The target was a class II aldolase/adducin family protein from Natrialbaceae: MVGVDGDQRGGAMAPSSEVPMHAAIYRREDVGAIVHTHSPWSTAMAVAHEPLPPIHYMIVAVGKSVPVAEYAPYGTDALAENIVTAMDEADATASFIENHGLVVTASDLETALENTHHVESLARLYLQTRAAGMEPRTLSNEQLETVLEQFESYGQ

The starting design was a 76-residue minibinder: MKTITVFYRDDDGHLLRLENVDDDDDDDDDDIKIRATVYNFDDFLGGKDASFDSPASPDILKKAKKLMKKLIKLLQ

Folding the sequences together gives this model.
Amino acid sequence: MVGVDGDQRGGAMAPSSEVPMHAAIYRREDVGAIVHTHSPWSTAMAVAHEPLPPIHYMIVAVGKSVPVAEYAPYGTDALAENIVTAMDEADATASFIENHGLVVTASDLETALENTHHVESLARLYLQTRAAGMEPRTLSNEQLETVLEQFESYGQ
Amino acid sequence: MKTITVFYRDDDGHLLRLENVDDDDDDDDDDIKIRATVYNFDDFLGGKDASFDSPASPDILKKAKKLMKKLIKLLQ
């Protein structure tokens, strides 16, 4: 243990206000890491209440879209439920949070961090394309399924 | 606004919470400081204070901090 927060090793501490959100997410299958960020492009999507459609094949790292979870105050059970609901309904492992930011989950830490960067990059691409007056085109479900098959073969 | 929080479950029953520290008075923005807190995973999910029988592996913590610093730089 090399904690930088006073080098604590066990003992009493007050429950974190983030416990409900993280506990609910960890009950989903195969969650080893959770990343939450207020990075600017993802937060812009969250403020706009704008889901990220499949504009780029790398989106398959987190699903076929990134949904937007309904707003609730930080640290509440309602927020936790909204995030899990959004991810379950979209069959995704990432979600924007209305007027808040981004959450990404994965089975391991490196994947969660990489996917967070992918989502931020795709949000930037989406927003910049829209700002230029162009309409981003999307991949079909069939095209996305082909990419998923390639990912599984390549990652072996 | 660019706060990043990471929770990571290791194989030894630990839950690592990593977050970048917001240093508003620091003129050197190139120094990324990561606060790491280690909990007992089951106690954390149960809403109890953390209690550990053993420390998190120093190697795992070092790797997690390195990866998080890389992400923070990419998101800037």
């Amino acid at each position: 243990m090399v904690g930088v927060d006073g080098d604590q090793r066990g003992g009493a501490m007050a429950p974190s206000s983030e416990v409900p959100m993280h506990a609910a997410i960890y009950r989903r299958e195969d969650v080893g890491a959770i990343v939450h960020t207020h990075s600017p492009w993802s937060t812009a999507m969250a403020v706009a209440h704008e889901p990220l459609p499949p504009i780029h094949y790398m989106i398959v790292a987190v699903g076929k879209s990134v949904p937007v979870a309904e707003y609730a105050p930080y640290g509440t059970d309602a927020l936790a439920e909204n995030i899990v609901t959004a991810m379950d309904e979209a069959d995704a492992t990432a979600s924007f949070i209305e007027n808040h930011g981004l959450v990404v989950t994965a089975s391991d830490l490196e994947t969660a961090l990489e996917n967070t960067h992918h989502v931020e990059s795709l949000a930037r691409l989406y927003l910049q394309t829209r700002a230029a007056g162009m309409e981003p085109r999307t991949l079909s479900n069939e095209q996305l399924e082909t990419v998923l098959e390639q990912f599984e073969s390549y990652g072996q | 606004m660019k706060t990043i929080t990471v929770f990571y479950r290791d194989d030894d029953g630990h839950l690592l919470r990593l977050e970048n520290v917001d240093d508003d008075d620091d003129d050197d923005d190139d120094d990324i400081k990561i606060r790491a807190t280690v909990y007992n995973f089951d106690d954390f999910l149960g809403g109890k204070d953390a209690s550990f029988d053993s420390p998190a592996s120093p190697d795992i913590l070092k790797k997690a901090k390195k990866l998080m610093k890389k992400l923070i730089k990419l998101l800037q």

The binder's first strand paired with the target's strand G32–T37. On one side, F7, F41, F44 and L45 of the binder covered the target helix bearing V19, H22, A23 and Y26. On the other, the binder's second helix laid leucines along the target's L109–E120 helix. All structures and effects here came from comparing computed models, and none was measured.

## Mutant 1

Next to the starting design, the mutant with R9->Q, R35->M and A56->G was predicted to bind worse. Q9, in the first strand, kept its backbone hydrogen bond to target G32 but lost arginine's packing against Y26 and G32. M35 gave up a salt bridge to target D5. Either loss could have mattered.

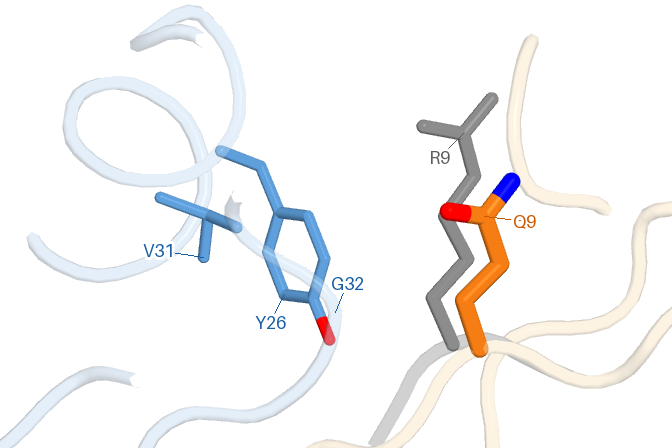
R9->Q near target Y26, V31 and G32, with the old side chain gray, the new one orange and the target blue. Only one of the repeated predictions is pictured each time, with dashes for its possible hydrogen bonds; the text follows the consensus of the predictions, so the two can differ.

## Mutant 2

Versus the starting design, R9->V, A50->L and K65->L bound far worse in the model. V9 still met target Y26 but no longer packed against G32. The binder moved, and although L50 gained a backbone bond to target M13, binder L45 left target A23. No edit could be blamed individually.

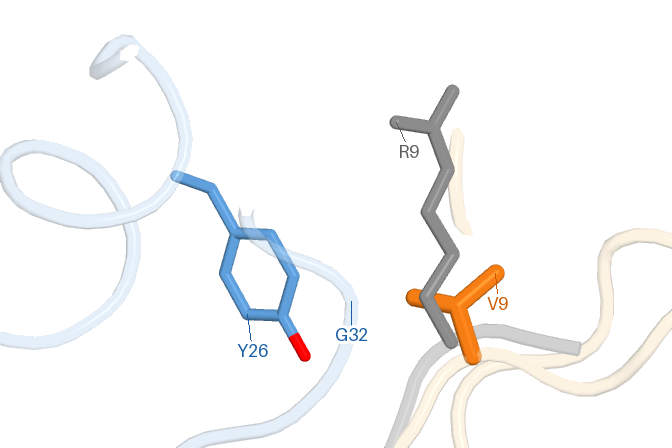
R9->V beside target Y26 and G32.

## Mutant 3

For T5->E, expected binding was on par with the starting design's. Both residues held the strand's backbone bond to target H36, and the glutamate side chain found no steady partner. The edit was not kept.

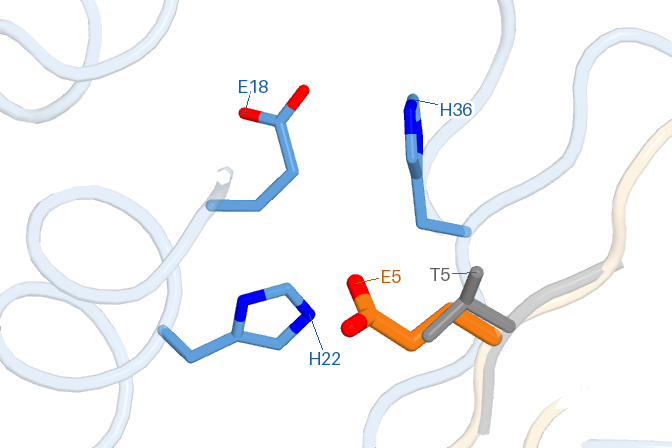
T5->E with target E18, H22 and H36.

## Mutant 4

With F41->Y, L45->D and F52->K, predicted affinity fell far below the starting design's. In the binder's first helix, F41 had rested on target Y26 and L45 on A23. Neither replacement held a steady contact, and the binder shifted. Added polarity probably suited this greasy patch poorly.

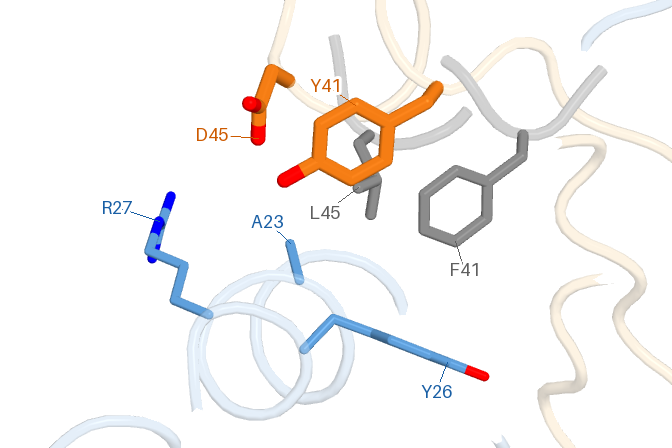
L45->D and F41->Y near target A23, Y26 and R27.

## Mutant 5

I4->V improved predicted binding over the starting design and became the current lead. Both side chains, β-branched and well suited to a strand, only grazed target V35, H36 and T37. The contacts did not explain the gain.

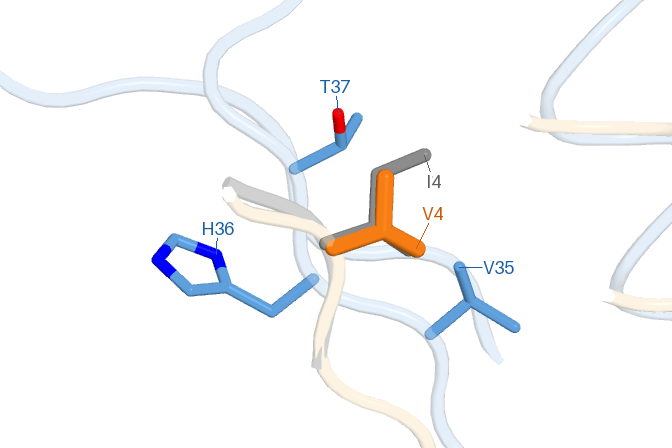
I4->V alongside target V35, H36 and T37.

## Mutant 6

Next to the current lead, the mutant with F7->T, A36->V and D49->F was predicted to bind better, and all three were carried forward. T7 preserved the strand pairing with target I34 and added hydrogen bonds to H22 and Y26, which a phenyl ring cannot form. Loop residue 49, previously idle, now covered target V19 and A23 as the binder resettled. V36 made no steady contact. Both the hydroxyl and the new ring plausibly helped.

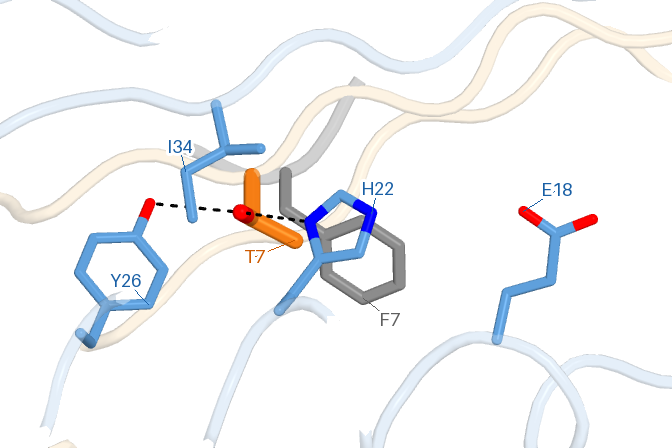
F7->T among target E18, H22, Y26 and I34.

## Mutant 7

Versus the current lead, T7->L, F44->W and L45->F bound far worse in the model. L7 lay against target H22, Y26 and I34 but lacked threonine's hydrogen bonds to the first two. W44 lost target V19, and F45 lost Y26 and R27. The binder was displaced, perhaps by the combined bulk.

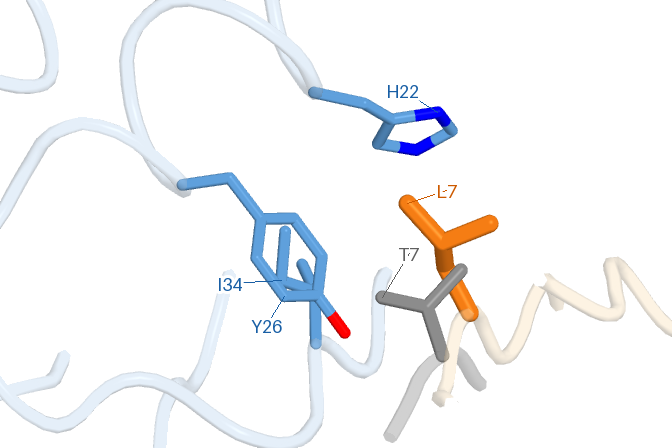
T7->L with target H22, Y26 and I34.

## Mutant 8

For T3->Y, R9->P and A50->D, expected binding was stronger than the current lead's, so all three stayed. T3 had only brushed the target, whereas Y3 lay against its H36 and H38 and made backbone bonds to T37 and H38. Proline has no backbone NH, and P9 lost the bond to target G32 as well as a salt bridge to D30. Unlike Q9 and V9, however, it retained packing on both Y26 and G32. D50 had no steady partner. Y3 seemed the likeliest contributor, but was not tested alone.

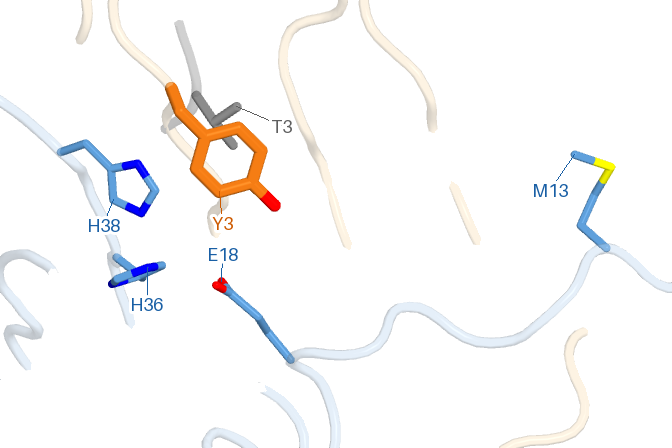
T3->Y near target M13, E18, H36 and H38.

## Mutant 9

With L45->D alone, predicted affinity fell far below the current lead's. Leucine had covered target Y26 and made a backbone bond to R27, and aspartate did neither. The binder moved, and its distant Y3 and T5 lost their packing on target H36. This suggested that L45 anchored the whole arrangement, a job a short, charged side chain could not do.

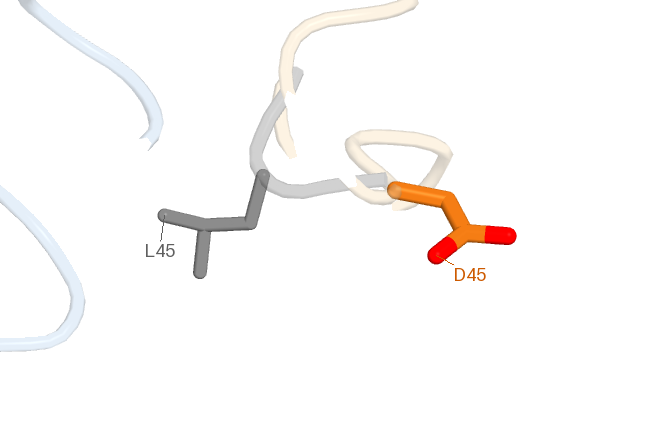
L45->D, with the old binder laid onto the new pose and no target residue close enough to draw.

## Mutant 10

Y8->N, L71->V and L75->V greatly impaired predicted binding relative to the current lead. N8 traded tyrosine's contacts with target Y26 and A33 for a hydrogen bond to the G32 backbone. In the second helix, L71 had reached target V35, L113 and T116, and L75 had reached T37, S39, T116 and E120. The valines, probably too short, held none of these in the repositioned binder.

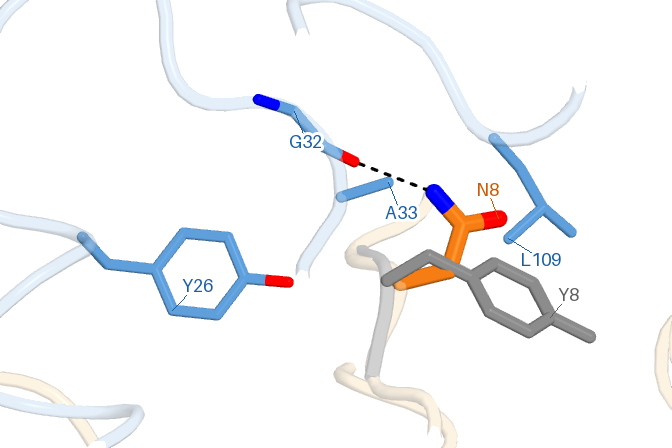
Y8->N with target Y26, G32, A33 and L109.

## Mutant 11

Next to the current lead, the T5->E mutant was predicted to bind better, and it took over. E5 kept the backbone bond to target H36 and now both touched and hydrogen-bonded to H22. The same edit had been neutral in the starting design. Intervening changes, perhaps the smaller neighbor at position 7, may have opened a route to the histidine.

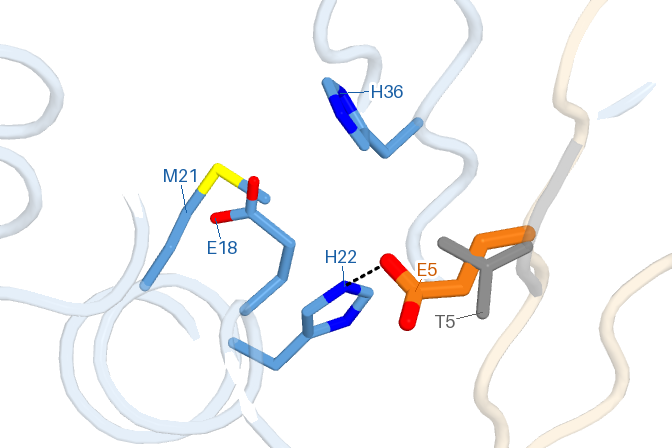
T5->E among target E18, M21, H22 and H36.

## Mutant 12

Versus the current lead, K2->Q, V4->Q and T7->V bound far worse in the model. Q2 lost target S39, while position 4 remained marginal. Valine resembles threonine without the hydroxyl, and V7 kept the packing but lost the side-chain hydrogen bonds to target H22 and Y26. That fitted a role for the hydroxyl without isolating it.

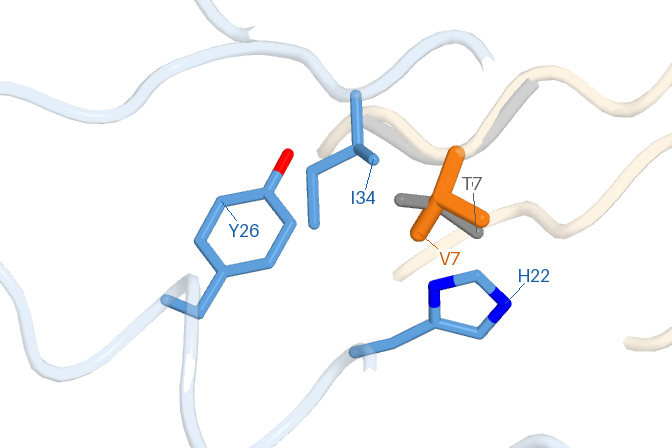
T7->V beside target H22, Y26 and I34.

## Mutant 13

For L74->Q, expected binding matched the current lead's, and the edit was not kept. In the second helix, glutamine reproduced leucine's packing and backbone bond with target H117, so this position apparently tolerated polarity.

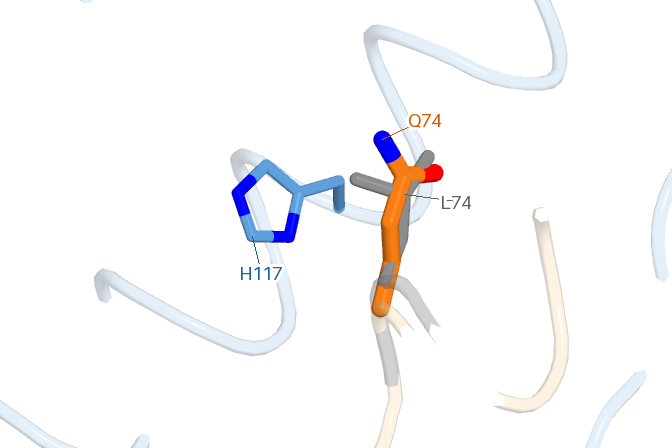
L74->Q next to target H117.

## Mutant 14

With Y8->Q, R17->N and L45->D, predicted affinity dropped far below the current lead's. Q8 only skimmed the target, and N17, in the second strand, lost a hydrogen bond to the backbone of target P15. D45 again disengaged, and the binder shifted. Since L45->D had been so costly alone, the other edits could not be judged.

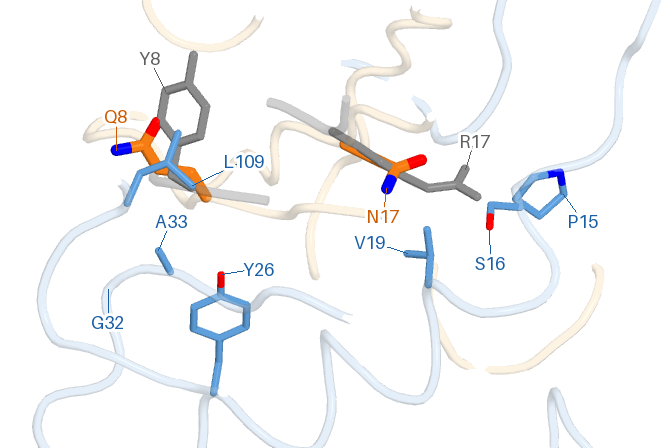
Y8->Q and R17->N with target P15, S16, V19, Y26, G32, A33 and L109.

## Mutant 15

S51->G impaired predicted binding relative to the current lead. Neither residue held a steady target contact, so the interface offered no explanation. Glycine may have loosened the loop carrying binder F49.

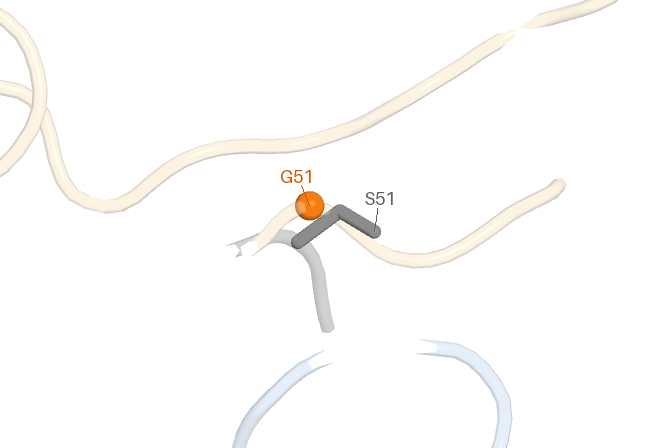
S51->G, with no target residue close enough to draw.

## Mutant 16

Next to the current lead, the mutant with E5->Q, L45->Y and L67->W was predicted to bind far worse. Q5 kept glutamate's contacts, Y45 still met target Y26 and R27, and W67 added target E110 to L109 and L113. Nearby, however, binder L71 lost target V35 and L75 lost T116. Tryptophan may have crowded the second helix, or the lost charge may have mattered; the contacts did not settle it.

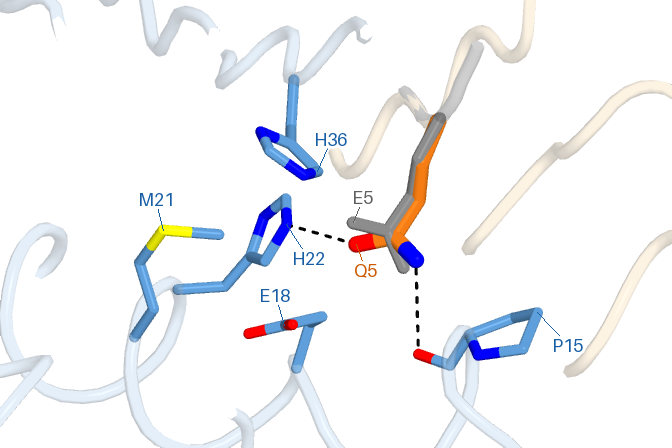
E5->Q near target P15, E18, M21, H22 and H36.

## Mutant 17

Versus the current lead, Y3->N, F49->Y and L71->Y bound worse in the model. N3 hydrogen-bonded to target H38 but gave up the ring's packing against H36 and H38. Y49 retained phenylalanine's contacts and added target P15. As the binder shifted, Y71 exchanged target V35 and T116 for E114 and H117. The losses at positions 3 and 71 seemed the likelier causes.

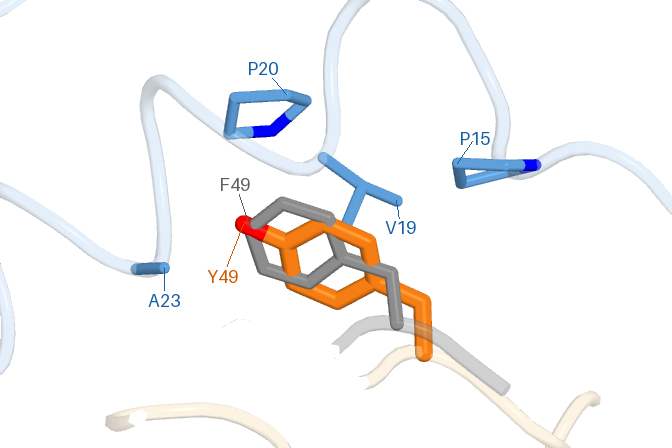
F49->Y with target P15, V19, P20 and A23.

## The final design

The best design was mutant 11, carrying T3->Y, I4->V, T5->E, F7->T, R9->P, A36->V, D49->F and A50->D. It had a confidently modelled interface and was predicted to bind far better than the start.

Its sequence was: MKYVEVTYPDDDGHLLRLENVDDDDDDDDDDIKIRVTVYNFDDFLGGKFDSFDSPASPDILKKAKKLMKKLIKLLQ

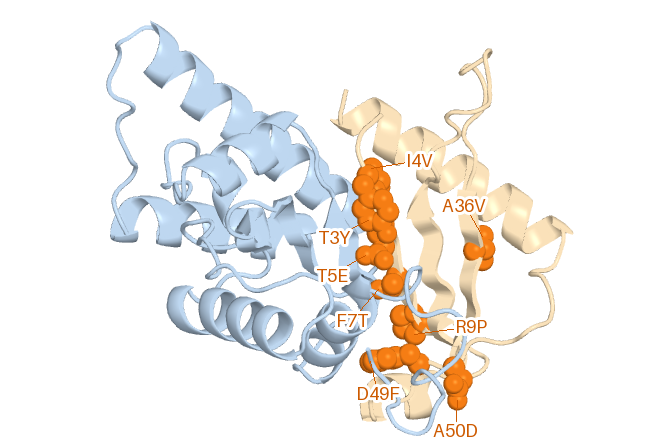
The final complex, with the target pale blue, the binder pale orange and side chains that differ from the start as orange spheres.

## What the target wanted

The predictions favored a binder strand paired with target I34 and H36, with a ring at position 3 against H36 and H38. They favored hydrogen-bonding side chains facing target H22 and Y26, namely threonine at 7 and, in the later background, glutamate at 5. Valine suited position 4, while Y8 covered target A33 and L109, and P9 covered Y26 and G32.

Hydrophobic side chains carried the flanks: binder F41, F44, L45 and F49 over the target's V19–Y26 face, and L67, L71 and L75 along its L109–E120 helix. Position 74 accepted glutamine.

The clearest things to avoid were aspartate at 45 and glycine at 51, each predicted to hurt alone. Losing the hydroxyl at 7, shrinking Y8, shortening L71 and L75, or enlarging 44, 45, 67 or 71 also looked unfavorable, though only in combination with other edits.